Mutating a minibinder against a PIG-L family deacetylase

The target is a PIG-L family deacetylase from Actinomycetospora.

Target sequence: MTRDLTGPGTAEARWRDSAFLAALPRVAPADVRPSGRAVVVAPHPDDETLGAGGTLAAWASGAEPLDLVVVAVTDGEASHPDSPTLGREELAVRRDEERRRALAALGLDDAAPGDAAPGDVTPADAAPRRSTVTVVRAGLPDGGVAGHRGALTEVLDDVLHPGDTVLAPVTGDGHPDHDVVAEVAADAADRHGVALWRYAIWLWHWADPLTTDDAGTPAVPHDDAVAVTLPEAALRAKQDAVACFTTQVQPLSADPRDASILPPEVLARLLRDVEVLWRTGP

Starting minibinder: MIMTEEEQLERERQELDEIERIAEEKKDAAEVKEIVEYLLNNFPFDNEEEKLLFFALYVRLVAMT

Predicted complex (target, then binder):
């Protein structure tokens, strides 16, 4: 369901003071680390960082190198659609550069395109290496992913291999692109028989920890959710990575059409010392 | 002064870390955040790495408040 994401949203203090976060099982990043390759499906540049960046950083700094693929569904080119400062094409280029810097801040080295090919990650004949990331740009229109479900399906079918773990937006995150990606990623994970984890971005904005449906079911699901407790170094890595998204964190200019996408009220919900992940299949 | 660009950035990083520490100790992170935000919006940074150091401070100050 598409949600109204204007305004400051639910205050982080309200989430912090609620029983919702306190009731979640706490896990260390190592306890939920994929045994194989991780594949993060990110509707827009920054979603992988905002939703799971601390967890990714903790995995990347572990004893075994992490092999990460980021599926960049869109280039985020429509975040400021009426900007008098940056056009869509220039914004796409800038957001790609910001993401590259952010992934490096998380401890992930940019891999050559062939090095992260499915099935070849950490082959037995390769020298030990640092944690790496490959970004696969699907190039679908920002704000228009619903019209391109087939294309997204094809990208995911090309990327996913046995043993992968997929991270994708939680169902009902509330942004239309996120909701479509959540659905398509779930179908792909099921068809490929791979594990699926969920992360949230906008859920924290529109949802309220005390709101329930008519049956008394909380709007934010508890089932299969864990709070990944971020080590201090991982939290600082996330903070450094988020700071790389300068076009999103700050206004592009004083013009209202250039207003920040990630003002302090939004960021506060995404800079906790935990990250919530849902395990919702297979 | 004959400091390299890398040495200048490292000194600046240390100074910004100290500003972060003082903001936490004196519990004035919100006020310091507003000052850093003003600089990011209005100061004509000509070094992208320096600008990113100020963005990192800003994000850390947001996390404190």
């Amino acid at each position: 369901m598409t949600r109204d994401l204007t305004g400051p949203g639910t205050a982080e203090a309200r989430w912090r003071d609620s029983a919702f976060l306190a009731a979640l099982p706490r896990v260390a990043p190592a306890d939920v680390r994929p045994s194989g390759r991780a594949v993060v499906v990110a509707p827009h540049p920054d979603d992988e960082t905002l939703g799971a960046g601390g967890t990714l950083a903790a995995w990347a700094s572990g004893a075994e190198p992490l092999d990460l693929v980021v599926v960049a569904v869109t280039d985020g080119e429509a975040s400021h659609p009426d900007s008098p400062t940056l056009g869509r094409e220039e914004l796409a280029v800038r957001r790609d550069e910001e993401r590259r810097r952010a992934l490096a801040a998380l401890g992930l080295d940019d891999a050559a395109p062939g090095d992260a090919a499915p099935g070849d990650v950490t082959p037995a004949d390769a020298a030990p290496r640092r944690s790496t990331v490959t970004v696969v740009r699907a190039g679908l229109p920002d704000g228009g992913v619903a019209g391109h479900r087939g294309a997204l399906t094809e990208v995911l079918d090309d990327v996913l291999h046995p043993g992968d773990t997929v991270l994708a937006p939680v169902t009902g995150d509330g942004h239309p692109d996120h909701d479509v990606v959540a659905e398509v990623a779930a179908d792909a994970a099921d068809r490929h028989g791979v594990a699926l984890w969920r992360y949230a971005i906008w859920l924290w904005h529109w949802a309220d920890p005390l709101t329930t449906d008519d049956a008394g079911t909380p709007a934010v699901p508890h089932d299969d959710a864990v709070a990944v407790t971020l080590p201090e170094a991982a939290l600082r890595a996330k903070q450094d990575a988020v700071a790389c998204f300068t076009t999103q964190v700050q206004p592009l200019s004083a013009d209202p059409r250039d207003a920040s996408i990630l003002p302090p009220e939004v960021l506060a919900r995404l800079l906790r010392d935990v990250e919530v992940l849902w395990r919702t299949g297979p | 002064m004959i400091m390299t660009e890398e040495e200048q950035l490292e000194r600046e990083r240390q100074e910004l870390d100290e500003i972060e520490r003082i903001a936490e100790e004196k519990k004035d992170a919100a006020e310091v955040k507003e000052i850093v935000e003003y600089l990011l919006n209005n100061f004509p940074f000509d070094n992208e790495e320096e600008k990113l150091l100020f963005f990192a401070l800003y994000v850390r100050l947001v996390a404190m408040t």

All structures and binding outcomes here are computed predictions, with no affinity measurement behind them.

The first variant changes the binder's Glu48 to Pro and Val62 to Ala. Its predicted annotation is strongly affinity-reducing. In the starting design, Glu48 only grazes the target's Arg101, while Val62 rests against the target's Pro264. Both mutations fall in the binder's third helix, which proline could distort, and alanine offers Pro264 less nonpolar surface. The variant has no reliable modelled pose, so these explanations are inferences. The starting design remains the current lead.

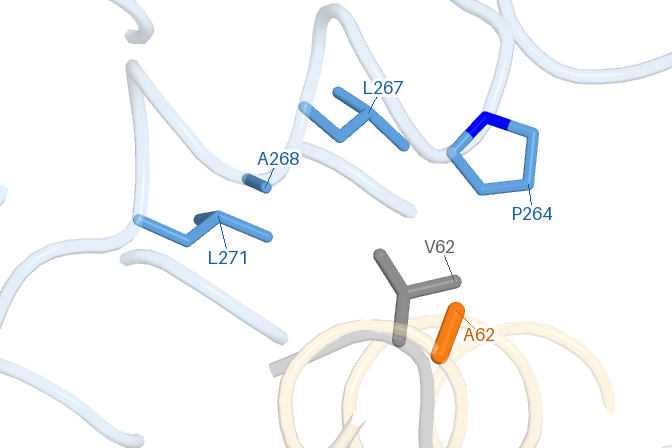
Binder Val62 to Ala near target Pro264, Leu267 and Leu271, with the old side chain gray, the new one orange and target residues blue. Each close-up shows one of several predicted models, with close polar atoms joined by dashes; only those that persist from model to model count as bonds in the text.

Grafting Lys51 to Arg, Leu52 to Ile and Tyr58 to Glu onto the current lead greatly loosens its predicted grip. In the same helix, Lys51 has no stable partner, Leu52 lies against the target's Arg101, and Tyr58 covers the target's Val249. No dependable pose emerges for the variant. Putting a carboxylate beside a nonpolar valine is a plausible cost, although the mutations cannot be judged separately.

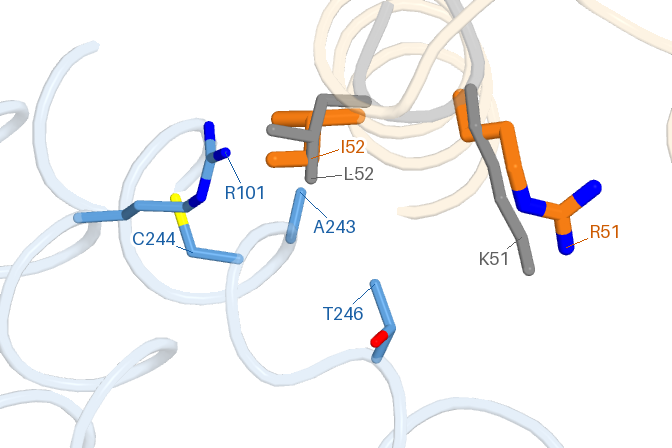
Binder Leu52 to Ile and Lys51 to Arg, with target Arg101, Cys244 and Thr246.

The combination of Glu20 to Leu, Leu52 to Phe and Ala63 to Ser is worth a look because it is predicted to impair binding severely. Leucine cannot keep the salt bridge from Glu20, in the first helix, to the target's Arg236. Phenylalanine adds bulk near the target's Arg101, and serine brings a hydroxyl to where Ala63 meets the target's Leu271. Any of these could matter, and the variant's placement is too uncertain to tell.

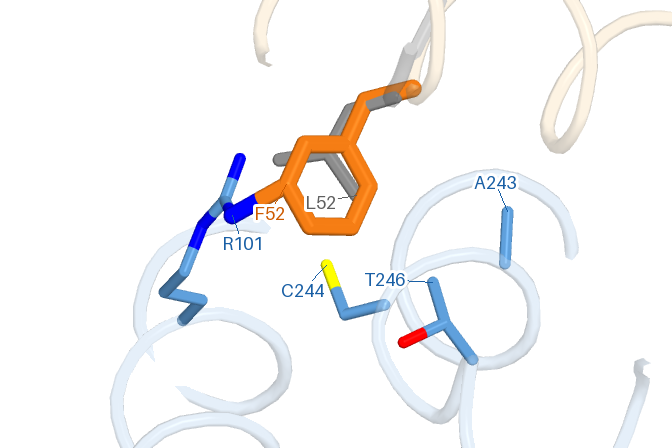
Binder Leu52 to Phe, with target Arg101, Ala243, Cys244 and Thr246.

Basically, Met3 to Leu with Asn41 to Arg pushes predicted binding upward. Position 3, in a binder loop, makes no lasting target contact with either side chain. In the second helix, Asn41 hydrogen-bonds to the target's Gln250, whereas Arg41 lies against the neighboring Pro251. Arginine's long aliphatic stem suits a proline ring and may explain the gain, though it is not tested alone. Both mutations are carried forward in the new lead.

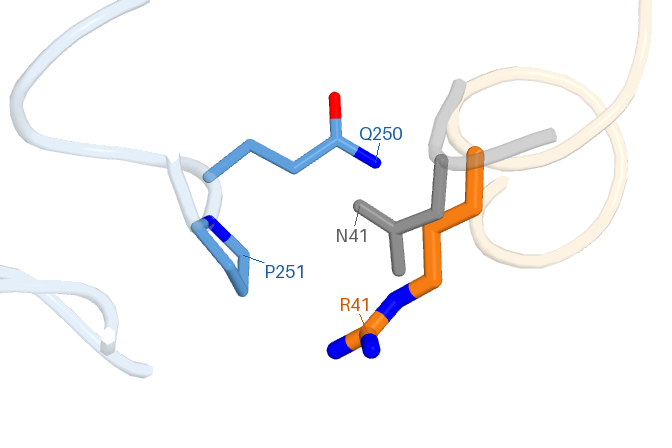
Binder Asn41 to Arg, with target Gln250 and Pro251.

According to the prediction, Leu52 to Ala with Val62 to Leu makes the binder much worse at holding the target. Alanine removes most of the side chain that meets the target's Arg101, while leucine enlarges the one facing the target's Pro264. The variant finds no convincing pose. Both smaller and larger replacements for Val62 have now fared poorly, which might reflect a close fit, but each comes with another suspect mutation.

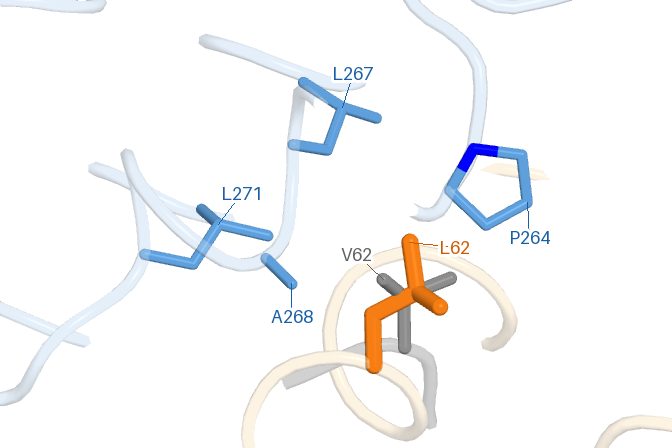
Binder Val62 to Leu, with target Pro264, Leu267, Ala268 and Leu271.

With Arg13 to Asn, Tyr58 to Trp and Ala63 to Val, the binder's modelled grip loosens sharply. Arg13, in the first helix, has no regular contact to lose. The other mutations enlarge the side chains touching the target's Val249 and Leu271. The wider indole may fit poorly, and β-branched valine is less favorable in a helix than alanine, but there is no trustworthy pose against which to check either idea.

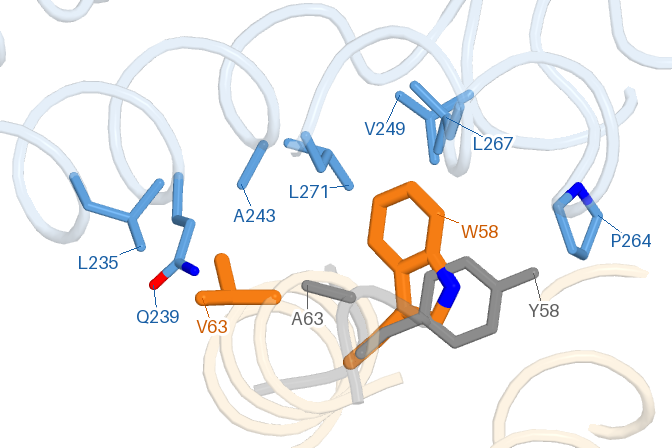
Binder Tyr58 to Trp and Ala63 to Val, overlaid on the earlier design's pose, with target Val249, Pro264 and Leu271.

For Leu40 to Gly with Leu52 to Asn, the computed annotation is strongly affinity-reducing. In the current lead, Leu40 of the second helix brushes the target's Gln250 and Leu52 meets the target's Arg101. Neither replacement holds a contact, and the binder shifts. Its Val36 now reaches the target's Pro264, and its Phe43 reaches Gln250 and Pro251. Meanwhile the salt bridges from binder Glu20 to target Arg236 and from binder Glu49 to target Arg101 disappear, as does Arg41's contact with Pro251. The leucines may therefore help seat the binder, and the new contacts evidently do not compensate.

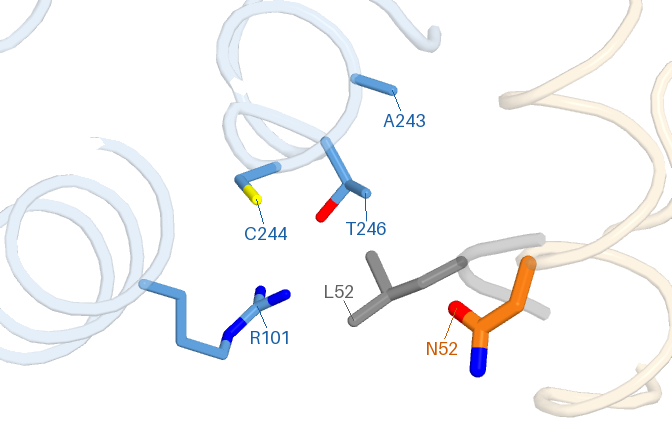
Binder Leu52 to Asn, with target Arg101, Ala243, Cys244 and Thr246.

Introducing Leu40 to Met, Glu49 to Ile and Ala63 to Leu into the current lead loosens its predicted grip by a wide margin. Isoleucine cannot replace the salt bridge from Glu49, in the third helix, to the target's Arg101. Methionine puts a more flexible chain near the target's Gln250, and leucine needs more room beside the target's Leu271. With no credible pose, the cause remains open.

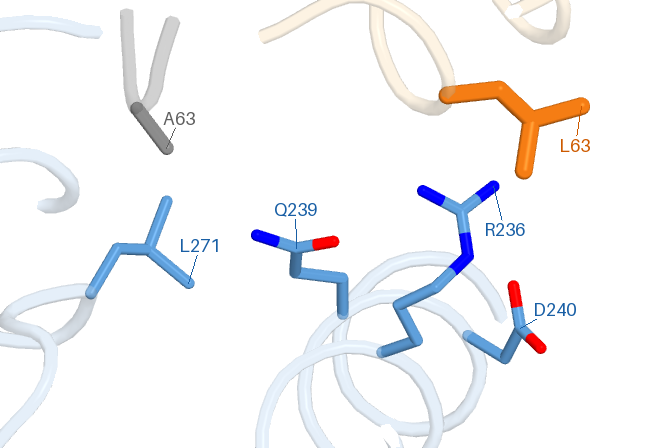
Binder Ala63 to Leu, overlaid on the earlier design's pose, with target Gln239 and Leu271.

Leu40 to Ile with Val59 to Ile deserves a look because it is expected to improve binding. Ile40 sits against the target's Gln250, which leucine only skimmed. In the third helix, Ile59 keeps valine's contacts with the target's Gln239, Val242, Ala243 and Leu271 and extends to Val249. The extra carbon plausibly fills this largely nonpolar patch while preserving β-branching. Elsewhere, binder Glu37 gains packing and a hydrogen bond with Gln250, and binder Lys51 meets the target's Thr246, although binder Tyr58 leaves Val249. The two isoleucines share the credit and join the current lead.

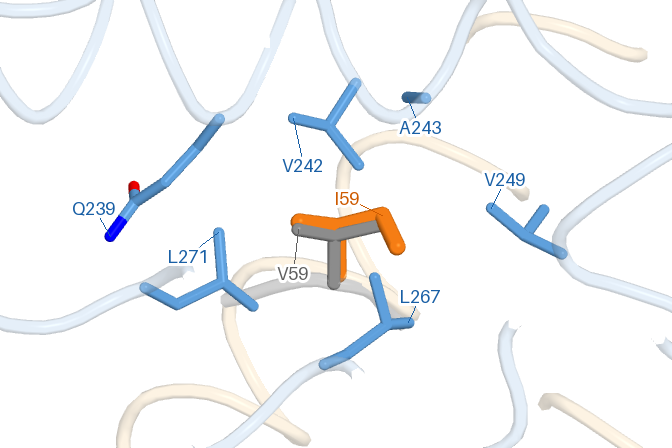
Binder Val59 to Ile, with target Gln239, Val242, Ala243, Val249 and Leu271.

In essence, Ala30 to Gly with Leu52 to Ile pushes predicted binding downward. Position 30 has no steady contact before or after, but glycine may weaken the second helix. Ile52 keeps the target's Arg101 and adds its Cys244. Binder Tyr58 returns to the target's Val249, and Ile40 gains a backbone hydrogen bond with the target's Gln250. However, binder Glu37 lets go of Gln250, and Arg41 loses a hydrogen bond it makes to that residue in the current lead. These mixed changes do not clearly explain the decline, and the variant is set aside.

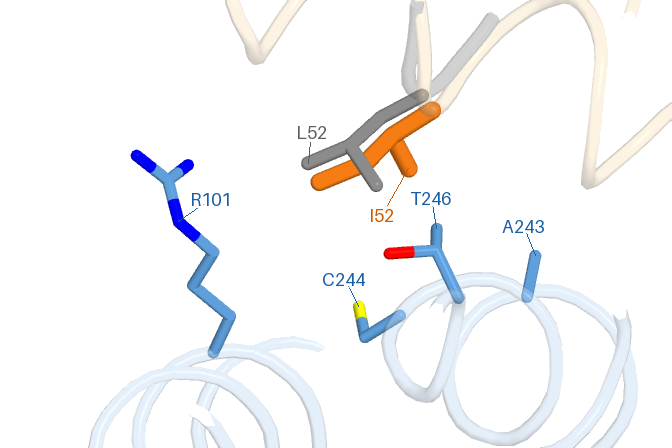
Binder Leu52 to Ile, with target Arg101, Ala243, Cys244 and Thr246.

The prediction is that Glu49 to Lys, Leu52 to Ile and Ala63 to Tyr make the binder far worse at holding the target. Lysine turns an attraction to the target's Arg101 into a possible repulsion, close to the altered position 52. Tyrosine places a large ring where a methyl group met the target's Leu271. Charge reversal and crowding are both reasonable suspects, but the complex cannot be modelled with confidence.

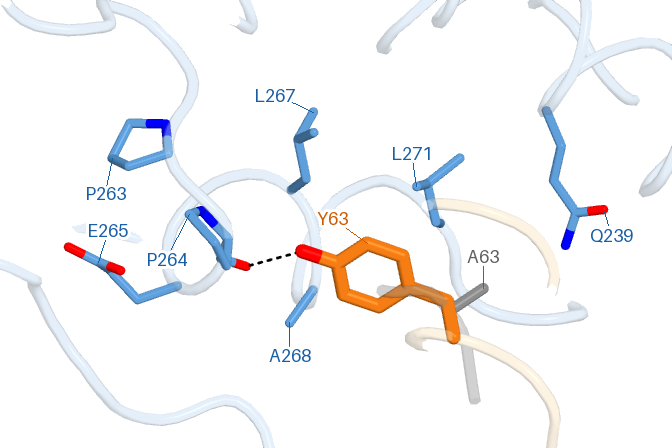
Binder Ala63 to Tyr, with target Pro264, Leu267, Ala268 and Leu271.

In the variant with Glu12 to Leu, Leu52 to Ile and Phe55 to Met, the predicted grip tightens. Position 12, in the first helix, stays clear of the target. Ile52 again touches the target's Arg101 and Cys244. In the middle of the third helix, Met55 retains phenylalanine's contacts with the target's Ala243, Thr246, Val249 and Gln250, and its flexible chain may follow that surface more easily. Binder Asp17 gains a salt bridge to the target's Arg236, Glu48 settles against Arg101, and Tyr58 regains Val249. Binder Glu37 loses its hold on Gln250, and Tyr58 loses a hydrogen bond to it. All three mutations enter the current lead. Since Ile52 also appears in poorer variants, its effect seems to depend on, or be outweighed by, the accompanying changes.

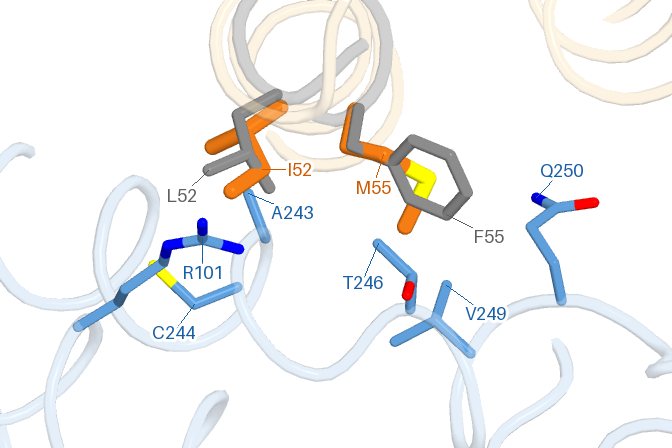
Binder Phe55 to Met and Leu52 to Ile, with target Arg101, Cys244, Thr246, Val249 and Gln250.

The predicted annotation for Glu49 to Tyr, Ile59 to Leu and Arg60 to Trp is strongly affinity-reducing. In the current lead, Arg60 of the third helix forms a salt bridge with the target's Asp240 and a hydrogen bond with its Gln239, while lying against the like-charged Arg236. Tryptophan cannot reproduce that network. Tyrosine also gives up the salt bridge to the target's Arg101, and leucine moves the branch point of a closely surrounded side chain. No reliable pose remains to separate these effects.

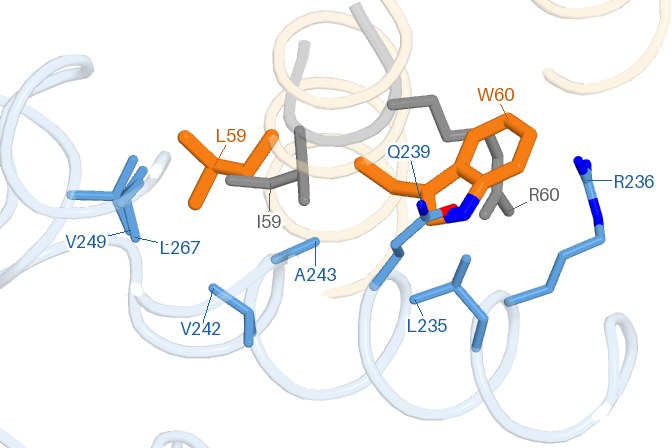
Binder Ile59 to Leu and Arg60 to Trp, overlaid on the earlier design's pose, with target Arg236, Gln239, Val242 and Val249.

Grafting Glu49 to Gln and Ala63 to Ile onto the current lead leaves its predicted grip about the same. Gln49 loses the salt bridge to the target's Arg101, while Ile63 keeps alanine's contact with the target's Leu271. Binder Ile52 also parts from Arg101, and Ile59 from the target's Val249 and Leu271. The contacts do not explain why these losses cost so little. The result does suggest that neither the charge at 49 nor a small residue at 63 is essential, so those features alone are unlikely to account for the earlier setbacks. The current lead is retained.

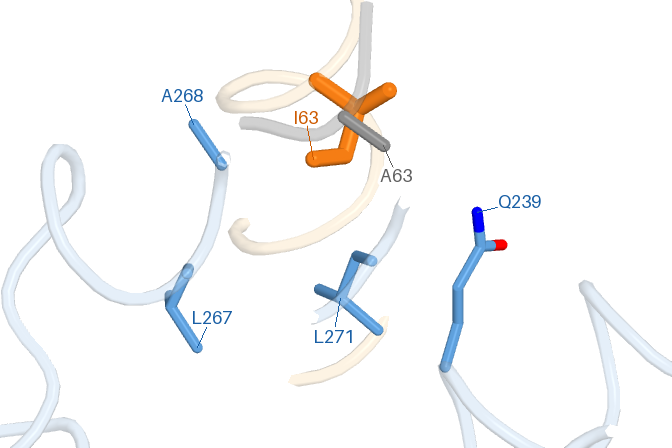
Binder Ala63 to Ile, with target Gln239, Leu267, Ala268 and Leu271.

The best design overall carries Met3 to Leu, Glu12 to Leu, Leu40 to Ile, Asn41 to Arg, Leu52 to Ile, Phe55 to Met and Val59 to Ile. It is predicted to bind far better than the starting design, with a confidently modelled interface.

Final minibinder: MILTEEEQLERLRQELDEIERIAEEKKDAAEVKEIVEYLIRNFPFDNEEEKILFMALYIRLVAMT

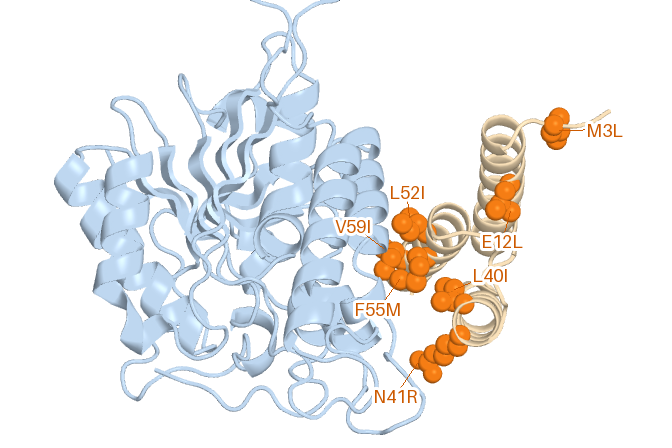
The final complex, with the target pale blue, the binder pale orange and side chains that differ from the start as orange spheres.

Against this target, the predictions favor a binder whose third helix presents medium-sized nonpolar side chains. Binder Met55 and Ile59 cover the surface around the target's Val242, Ala243, Thr246 and Val249, supported by Tyr58. Ile52 meets the target's Arg101 and Cys244, while Val62 and Ala63 reach the patch formed by its Pro264 and Leu271. From the second helix, Ile40 and Arg41 supply packing and hydrogen bonding at the target's Gln250 and Pro251.

Around this core, the predictions favor complementary charges: binder Asp17 and Glu20 for the target's Arg236, and binder Arg60 for its Asp240. Binder Glu49 pairs with the target's Arg101, though glutamine appears tolerable there, at least alongside Ile63. They disfavor variants with glycine or proline in the helices, small or polar residues at 52, a carboxylate at 58, a positive charge at 49, or bulkier aromatic rings at 52, 58, 60 or 63. Because every mutation is tested alongside others, these preferences describe combinations more securely than single residues.